The starting design is a nanobody that sits against the Klebsiella lipoprotein YedD, using its CDR2 and CDR3 loops and part of its framework. All structures here come from modelling, and every effect on binding is predicted from them rather than measured.

Target sequence: MMKKIVMAGALLTLAGCVQVDTYEAVVKAPAPAGLEGFWQSKGPQSAMVSPEAIATFIVTKDGDTLDCRQWQRVIAEPGKLMNRDNQVYNVTSSLDIYPIERNGNTLEYDRMTLTRVERLTPECEQAWKKNQTVSTTAQ

Starting nanobody: QLQLVESGGGLVQAGGSLRLSCTASGSVASMGWFRQGPGKEREFVAYIFLDDGSTYYADSVKGRFTISRDNAKNTLYLQMNSLKSEDTAVYYCAAAVRPSSLGLVWGKGTRVTVSS

Modelled complex:
Amino acid sequence: MMKKIVMAGALLTLAGCVQVDTYEAVVKAPAPAGLEGFWQSKGPQSAMVSPEAIATFIVTKDGDTLDCRQWQRVIAEPGKLMNRDNQVYNVTSSLDIYPIERNGNTLEYDRMTLTRVERLTPECEQAWKKNQTVSTTAQ
Amino acid sequence: QLQLVESGGGLVQAGGSLRLSCTASGSVASMGWFRQGPGKEREFVAYIFLDDGSTYYADSVKGRFTISRDNAKNTLYLQMNSLKSEDTAVYYCAAAVRPSSLGLVWGKGTRVTVSS
């Protein structure tokens, strides 16, 4: 799974790619030990679009997530952790499915390297608070 | 597999205008223009999100450049007016396939030279 989810060459790196029917059907998994918390792209990533871009990934103990990306605007996607075949994934509400690989205080997520952080950006904190409000009013 | 093809670069005198085009080979969620001047790092110029049409500009080009899109042709435009010598650069089209993606697909670039 590691590095196989990155498109290398002409082959689909996710042979037997994980799919889900609907977001509602995803069975939410609790966070494995060490995954709960705030994760954020460190500094400028040399292959990425802009040194000003920030990817933030939030994981709760119960397996609720927020994928919050910001550059010129904030795009925040709520999600659920999902276990399948001994691999943890984030499944976003728009049905993006990302494998998660943790190495101590770093994550490999959607071809980015994220590190554990103690504070959210103001923008992603606002998005997270909004997501929690929507979550408590939904079924 | 997404391919971006820029066109419209060239030599233009200061104060003149030029229109760049970029055609995408597939579906995109957002597109924009970046540029790299001689001896400089690549910098943001203008960007558009296709879901709501919101646009963003670098301060150095606000009021002079206009980004727009023809959805039917899957084509992005940059109208550049009141060109200055400091606008001389290779201009790159970039696009994201998904709304949440920070990874951009890049075109090969088109050169703009502004002569004084």

Residues are numbered sequentially along each chain, not by an antibody scheme. The binder's F34, F44 and Y47 gather around target W71, while its F44 and Y56 lie against target Q72. Target R73 rests on binder F49 and forms salt bridges with binder D51 and D52. In CDR3, R98 pairs with target D96 and hydrogen-bonds to target Y98, S100 makes a backbone hydrogen bond to target R69, L102 touches target M48 and R69, and L104 meets target V49.

## Mutant 1: F49L

Q: What does F49L, in the binder's CDR2, do?

A: Predicted binding is much weaker than for the starting design. F49 lay against target R73, and with leucine no reliable pose emerges. An aromatic face suits arginine's flat, charged end, an interaction leucine probably cannot replace.

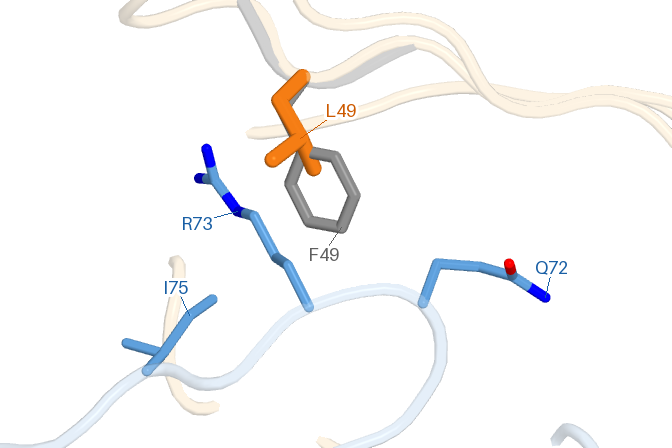
F49L laid onto the starting pose near target Q72, R73 and I75, with the old side chain gray, the new one orange and target residues blue. The close-ups each come from a single predicted structure, whose polar contacts are dashed; a bond that most other predictions lack is treated as absent in the text.

## Mutant 2: Y56I

Q: How does Y56I, at the edge of CDR2, fare?

A: It is predicted to bind worse. The tyrosine rested on target Q72, whereas the mutant cannot be placed with confidence. The shorter, branched isoleucine may cover that glutamine less well.

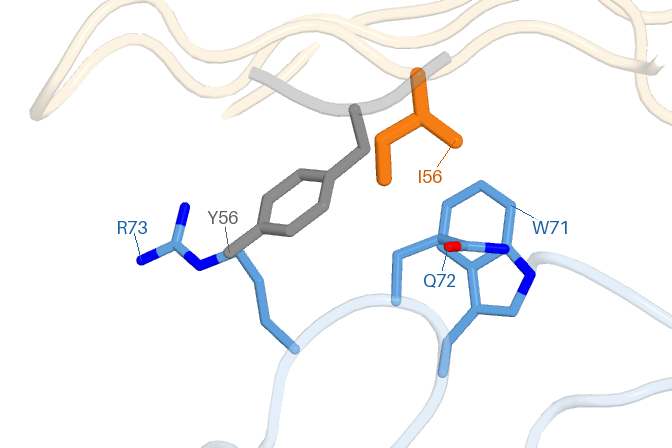
Y56I beside target W71, Q72 and R73.

## Mutant 3: S54Y

Q: What follows from S54Y in CDR2?

A: The predicted effect is negative. Serine only grazed target R73, and the mutant's pose is uncertain, so the contacts do not explain the loss.

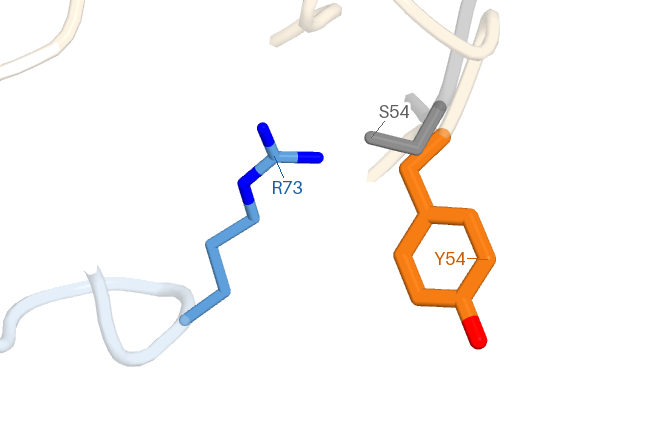
S54Y near target R73.

## Mutant 4: Y47I

Q: What happens with Y47I, where CDR2 begins?

A: This mutant is a poorer predicted binder. Y47 packed against target W71, and no convincing complex forms with isoleucine. A ring is probably the better match for tryptophan's broad surface.

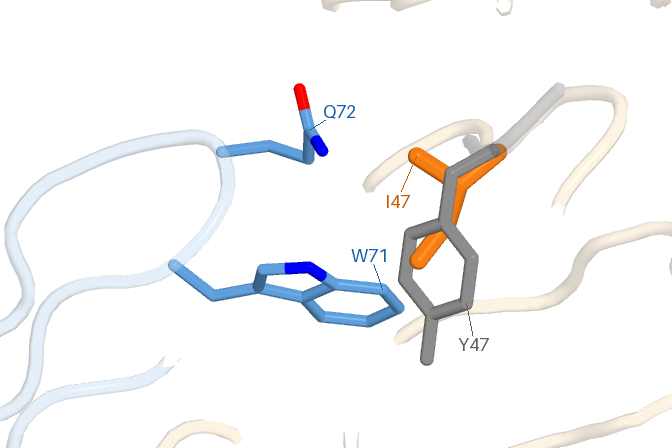
Y47I with target W71 and Q72.

## Mutant 5: D51W

Q: How does the CDR2 edit D51W affect binding?

A: It is predicted to be deleterious. Aspartate formed a salt bridge with target R73, while tryptophan leaves the pose unresolved. Lost charge, added bulk or both could be responsible.

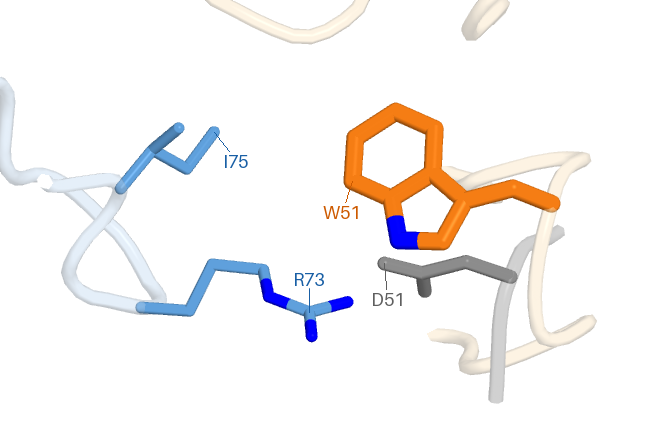
D51W near target R73 and I75.

## Mutant 6: R98S

Q: What does R98S, in CDR3, do?

A: Predicted binding is weaker. The arginine reached D96 and Y98 on a target strand, and the mutant has no dependable pose. Short, neutral serine cannot form the salt bridge and probably falls short of the hydrogen bond.

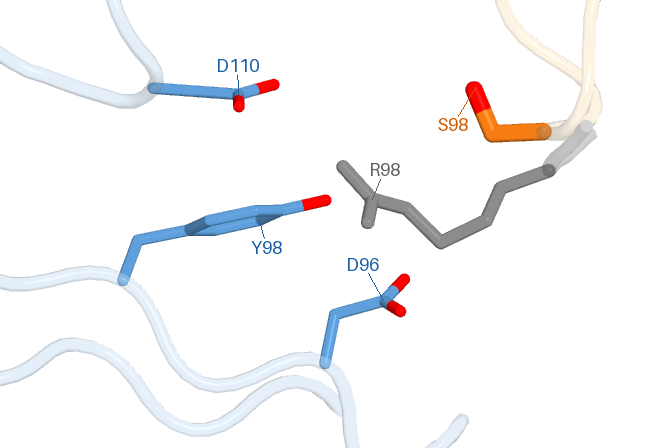
R98S with target D96, Y98 and D110.

## Mutant 7: D52N

Q: How does D52N, an acid-to-amide edit in CDR2, fare?

A: The mutant is predicted to bind worse. D52 paired with target R73, and with asparagine the placement becomes uncertain. Size hardly changes, which points to the missing negative charge.

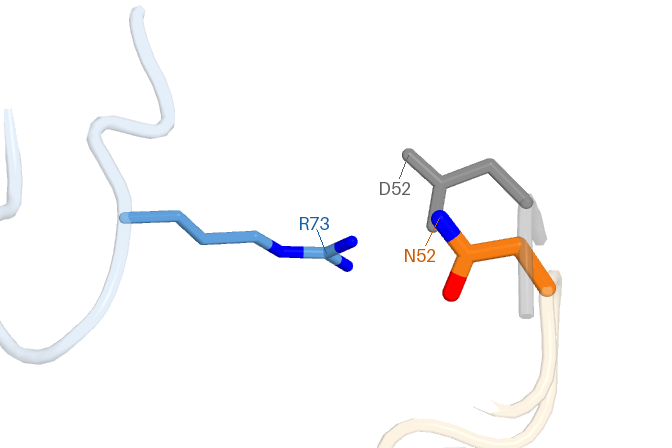
D52N beside target R73.

## Mutant 8: D51N

Q: What about D51N, one position earlier?

A: Its predicted effect is negative, so the starting design remains the current lead. Asparagine cannot keep the salt bridge to target R73, and no trustworthy pose appears. Both bulky and similarly sized neutral replacements lose ground here, suggesting that charge matters.

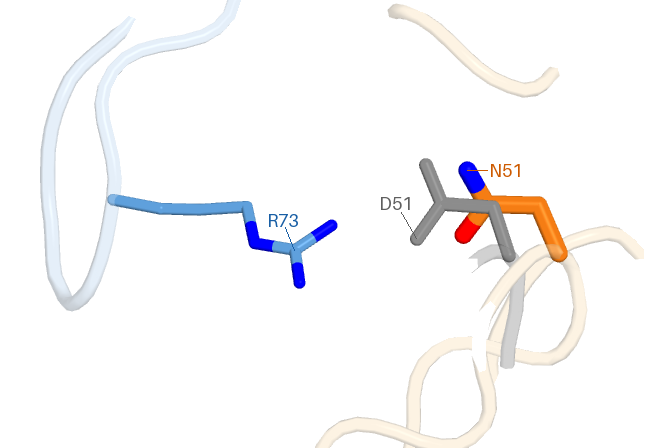
D51N beside target R73.

## Mutant 9: G103H

Q: What follows from G103H in CDR3?

A: Predicted binding is stronger, and this mutant becomes the current lead. Glycine had no consistent target contact. Histidine settles against target A47, D110, R111 and M112, hydrogen-bonding to the backbones of A47 and D110, while binder S100 gains contact with target I75. Covering previously unused surface probably explains the gain.

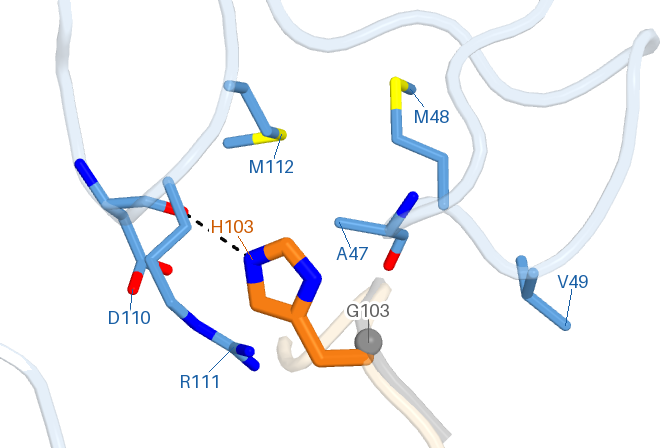
G103H among target A47, M48, V49, D110, R111 and M112.

## Mutant 10: Y56L

Q: With G103H in place, what does Y56L do?

A: It gives a far poorer predicted binder than the current lead. The ring that lay on target Q72 is gone, and the pose is unreliable. Since neither leucine nor isoleucine substitutes, hydrophobicity alone seems insufficient here.

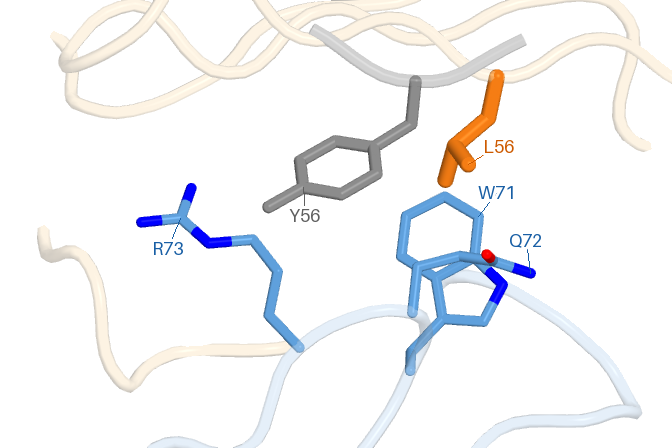
Y56L near target W71, Q72 and R73.

## Mutant 11: L102G

Q: How does the CDR3 edit L102G fare?

A: It is predicted to be strongly deleterious. In the current lead, L102 nestles against target V49, A53, A55 and R69, and its backbone hydrogen-bonds to that of V49. Glycine yields no clear pose, plausibly because it empties this largely nonpolar pocket and loosens the loop.

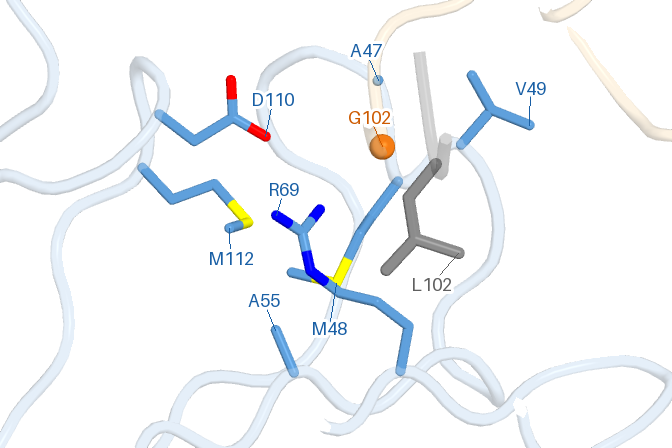
L102G with target residues including M48, V49, A55 and R69.

## Mutant 12: P99R

Q: What happens with P99R in CDR3?

A: The predicted effect is positive, making G103H+P99R the current lead. Proline only brushed target R73 and I75. Arginine lies along I75 and forms a salt bridge with target E77, gains that apparently outweigh sitting near the like charge of R73.

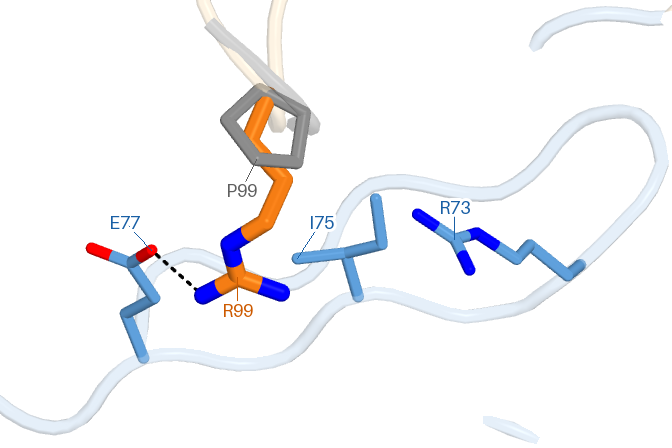
P99R near target R73, I75 and E77.

## Mutant 13: L102F

Q: What does L102F do to the current lead?

A: It is predicted to bind better, and the edit is carried forward with G103H+P99R. Phenylalanine keeps leucine's backbone hydrogen bond and its contacts with target V49, A53 and R69, and also reaches target M48, I54, A55, Q70, W71 and M112. The larger ring seems to fill the pocket more completely. Elsewhere, binder R98 regains its salt bridge to target D96, and binder H103 loses touch with target M112.

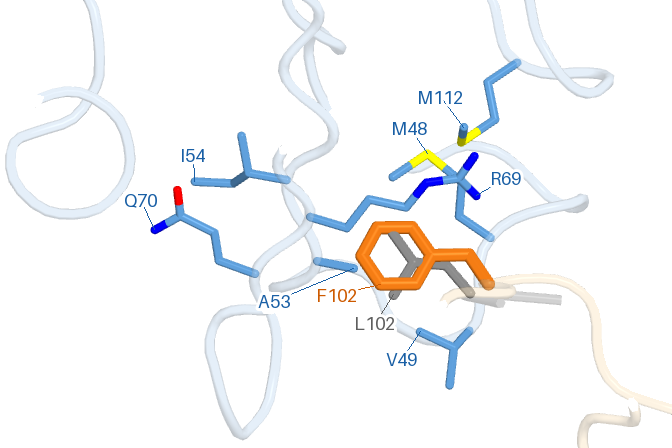
L102F among target M48, V49, A53, I54, R69, Q70 and M112.

## Mutant 14: F49S

Q: How does F49S, in CDR2, affect binding?

A: Predicted binding is far weaker. Serine hydrogen-bonds to target R73 instead of packing against it, and binder F102 loses contact with target Q70 and W71. Together with F49L, this suggests that R73 favors an aromatic partner.

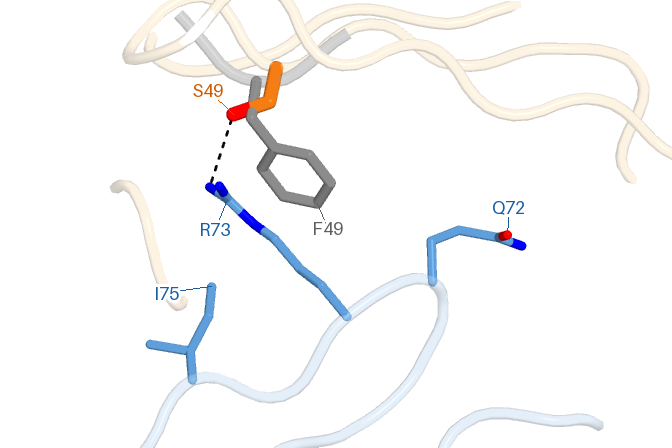
F49S beside target Q72, R73 and I75.

## Mutant 15: F102E

Q: What follows from F102E in CDR3?

A: The predicted effect is strongly negative. Of the ring's contacts, glutamate retains only target M112, and the backbone hydrogen bond to target V49 disappears. Burying a charge among mostly nonpolar residues is probably costly, even with target R69 nearby.

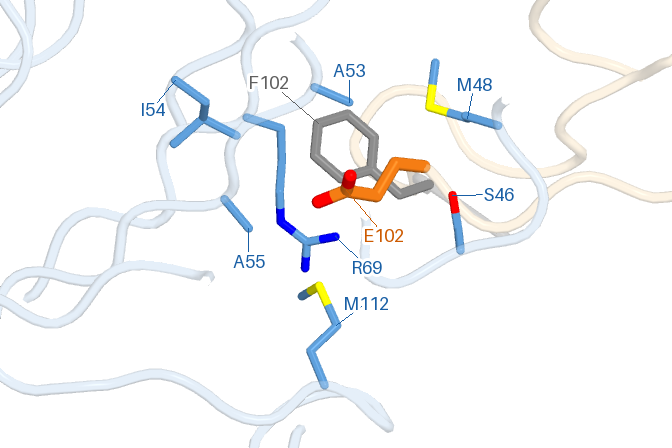
F102E with target residues including M48, A55, R69 and M112.

## Mutant 16: F102Y

Q: How does F102Y, which adds a hydroxyl, fare?

A: It is predicted to bind much worse. Tyrosine keeps the backbone bond to target V49 but leaves target M48, A53, I54, A55 and M112, instead touching target I75 and hydrogen-bonding to the backbone of target R73. The pocket apparently cannot accommodate the hydroxyl. Binder S100 gains contact with target E77 and a hydrogen bond to target D96, without making up the difference.

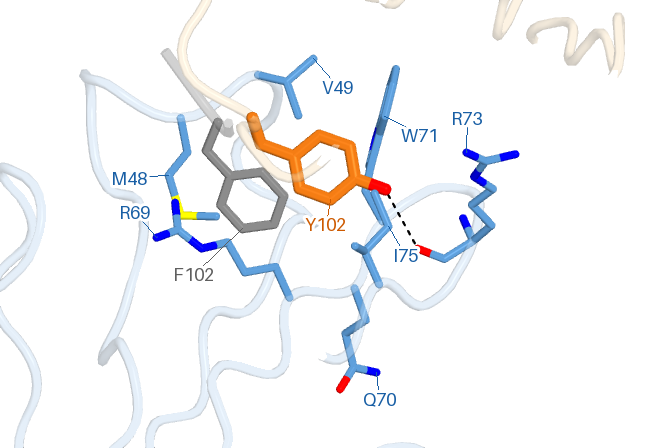
F102Y among target M48, V49, R69, Q70, W71, R73 and I75.

## Mutant 17: H103F

Q: What does H103F, in CDR3, do?

A: It is predicted to be roughly neutral, so the current lead keeps histidine. Phenylalanine still lies against target A47, D110 and R111, but lacks the hydrogen bonds to A47 and D110. Covering this surface may matter more than those bonds.

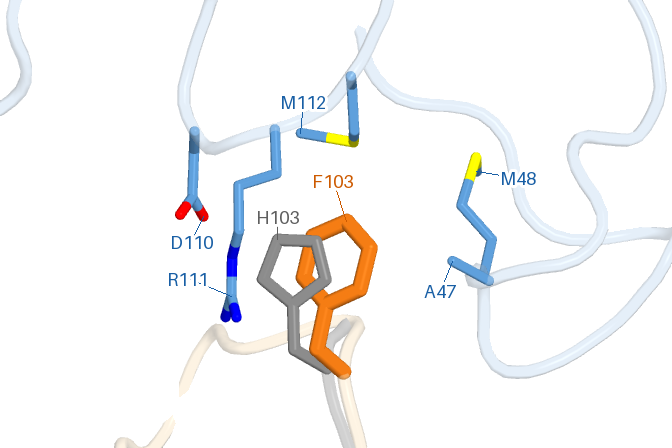
H103F near target A47, M48, D110, R111 and M112.

## The final design

The best design overall is P99R+L102F+G103H, a far better predicted binder than the starting nanobody, with a confidently modelled interface.

Final sequence: QLQLVESGGGLVQAGGSLRLSCTASGSVASMGWFRQGPGKEREFVAYIFLDDGSTYYADSVKGRFTISRDNAKNTLYLQMNSLKSEDTAVYYCAAAVRRSSFHLVWGKGTRVTVSS

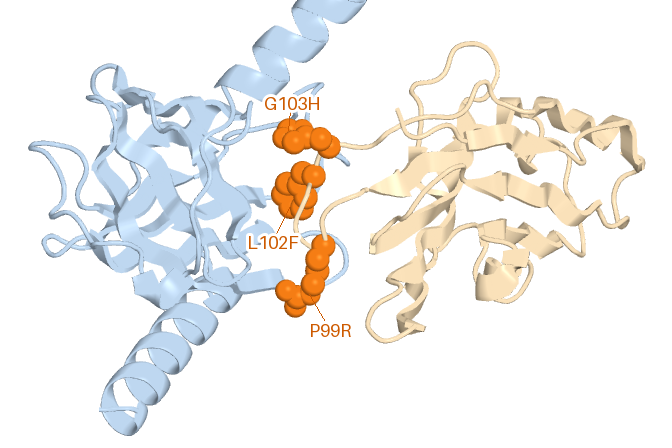
The final complex, with the target pale blue, the binder pale orange and the side chains changed by P99R+L102F+G103H as orange spheres.

## What YedD wants from a binder

In CDR3, the predictions favor phenylalanine at binder position 102, filling the pocket lined by target M48, V49, A53, A55 and M112. They also favor a ring at 103, either histidine or phenylalanine, against target A47, D110 and R111. Arginines suit binder positions 98 and 99: in the final design, the first pairs with target D96 and D110, the second with target E77.

Around the target's W71, Q72 and R73 loop, the predictions favor keeping the binder's aromatic Y47, F49 and Y56 and its acidic D51 and D52. Binder F34, F44, S100 and L104 also touch the target, but were never varied.

The edits to avoid, by prediction, are swapping those aromatic rings for aliphatic or small side chains, removing the charge at binder 51, 52 or 98, placing tyrosine at 54, and putting glycine, glutamate or even tyrosine at 102.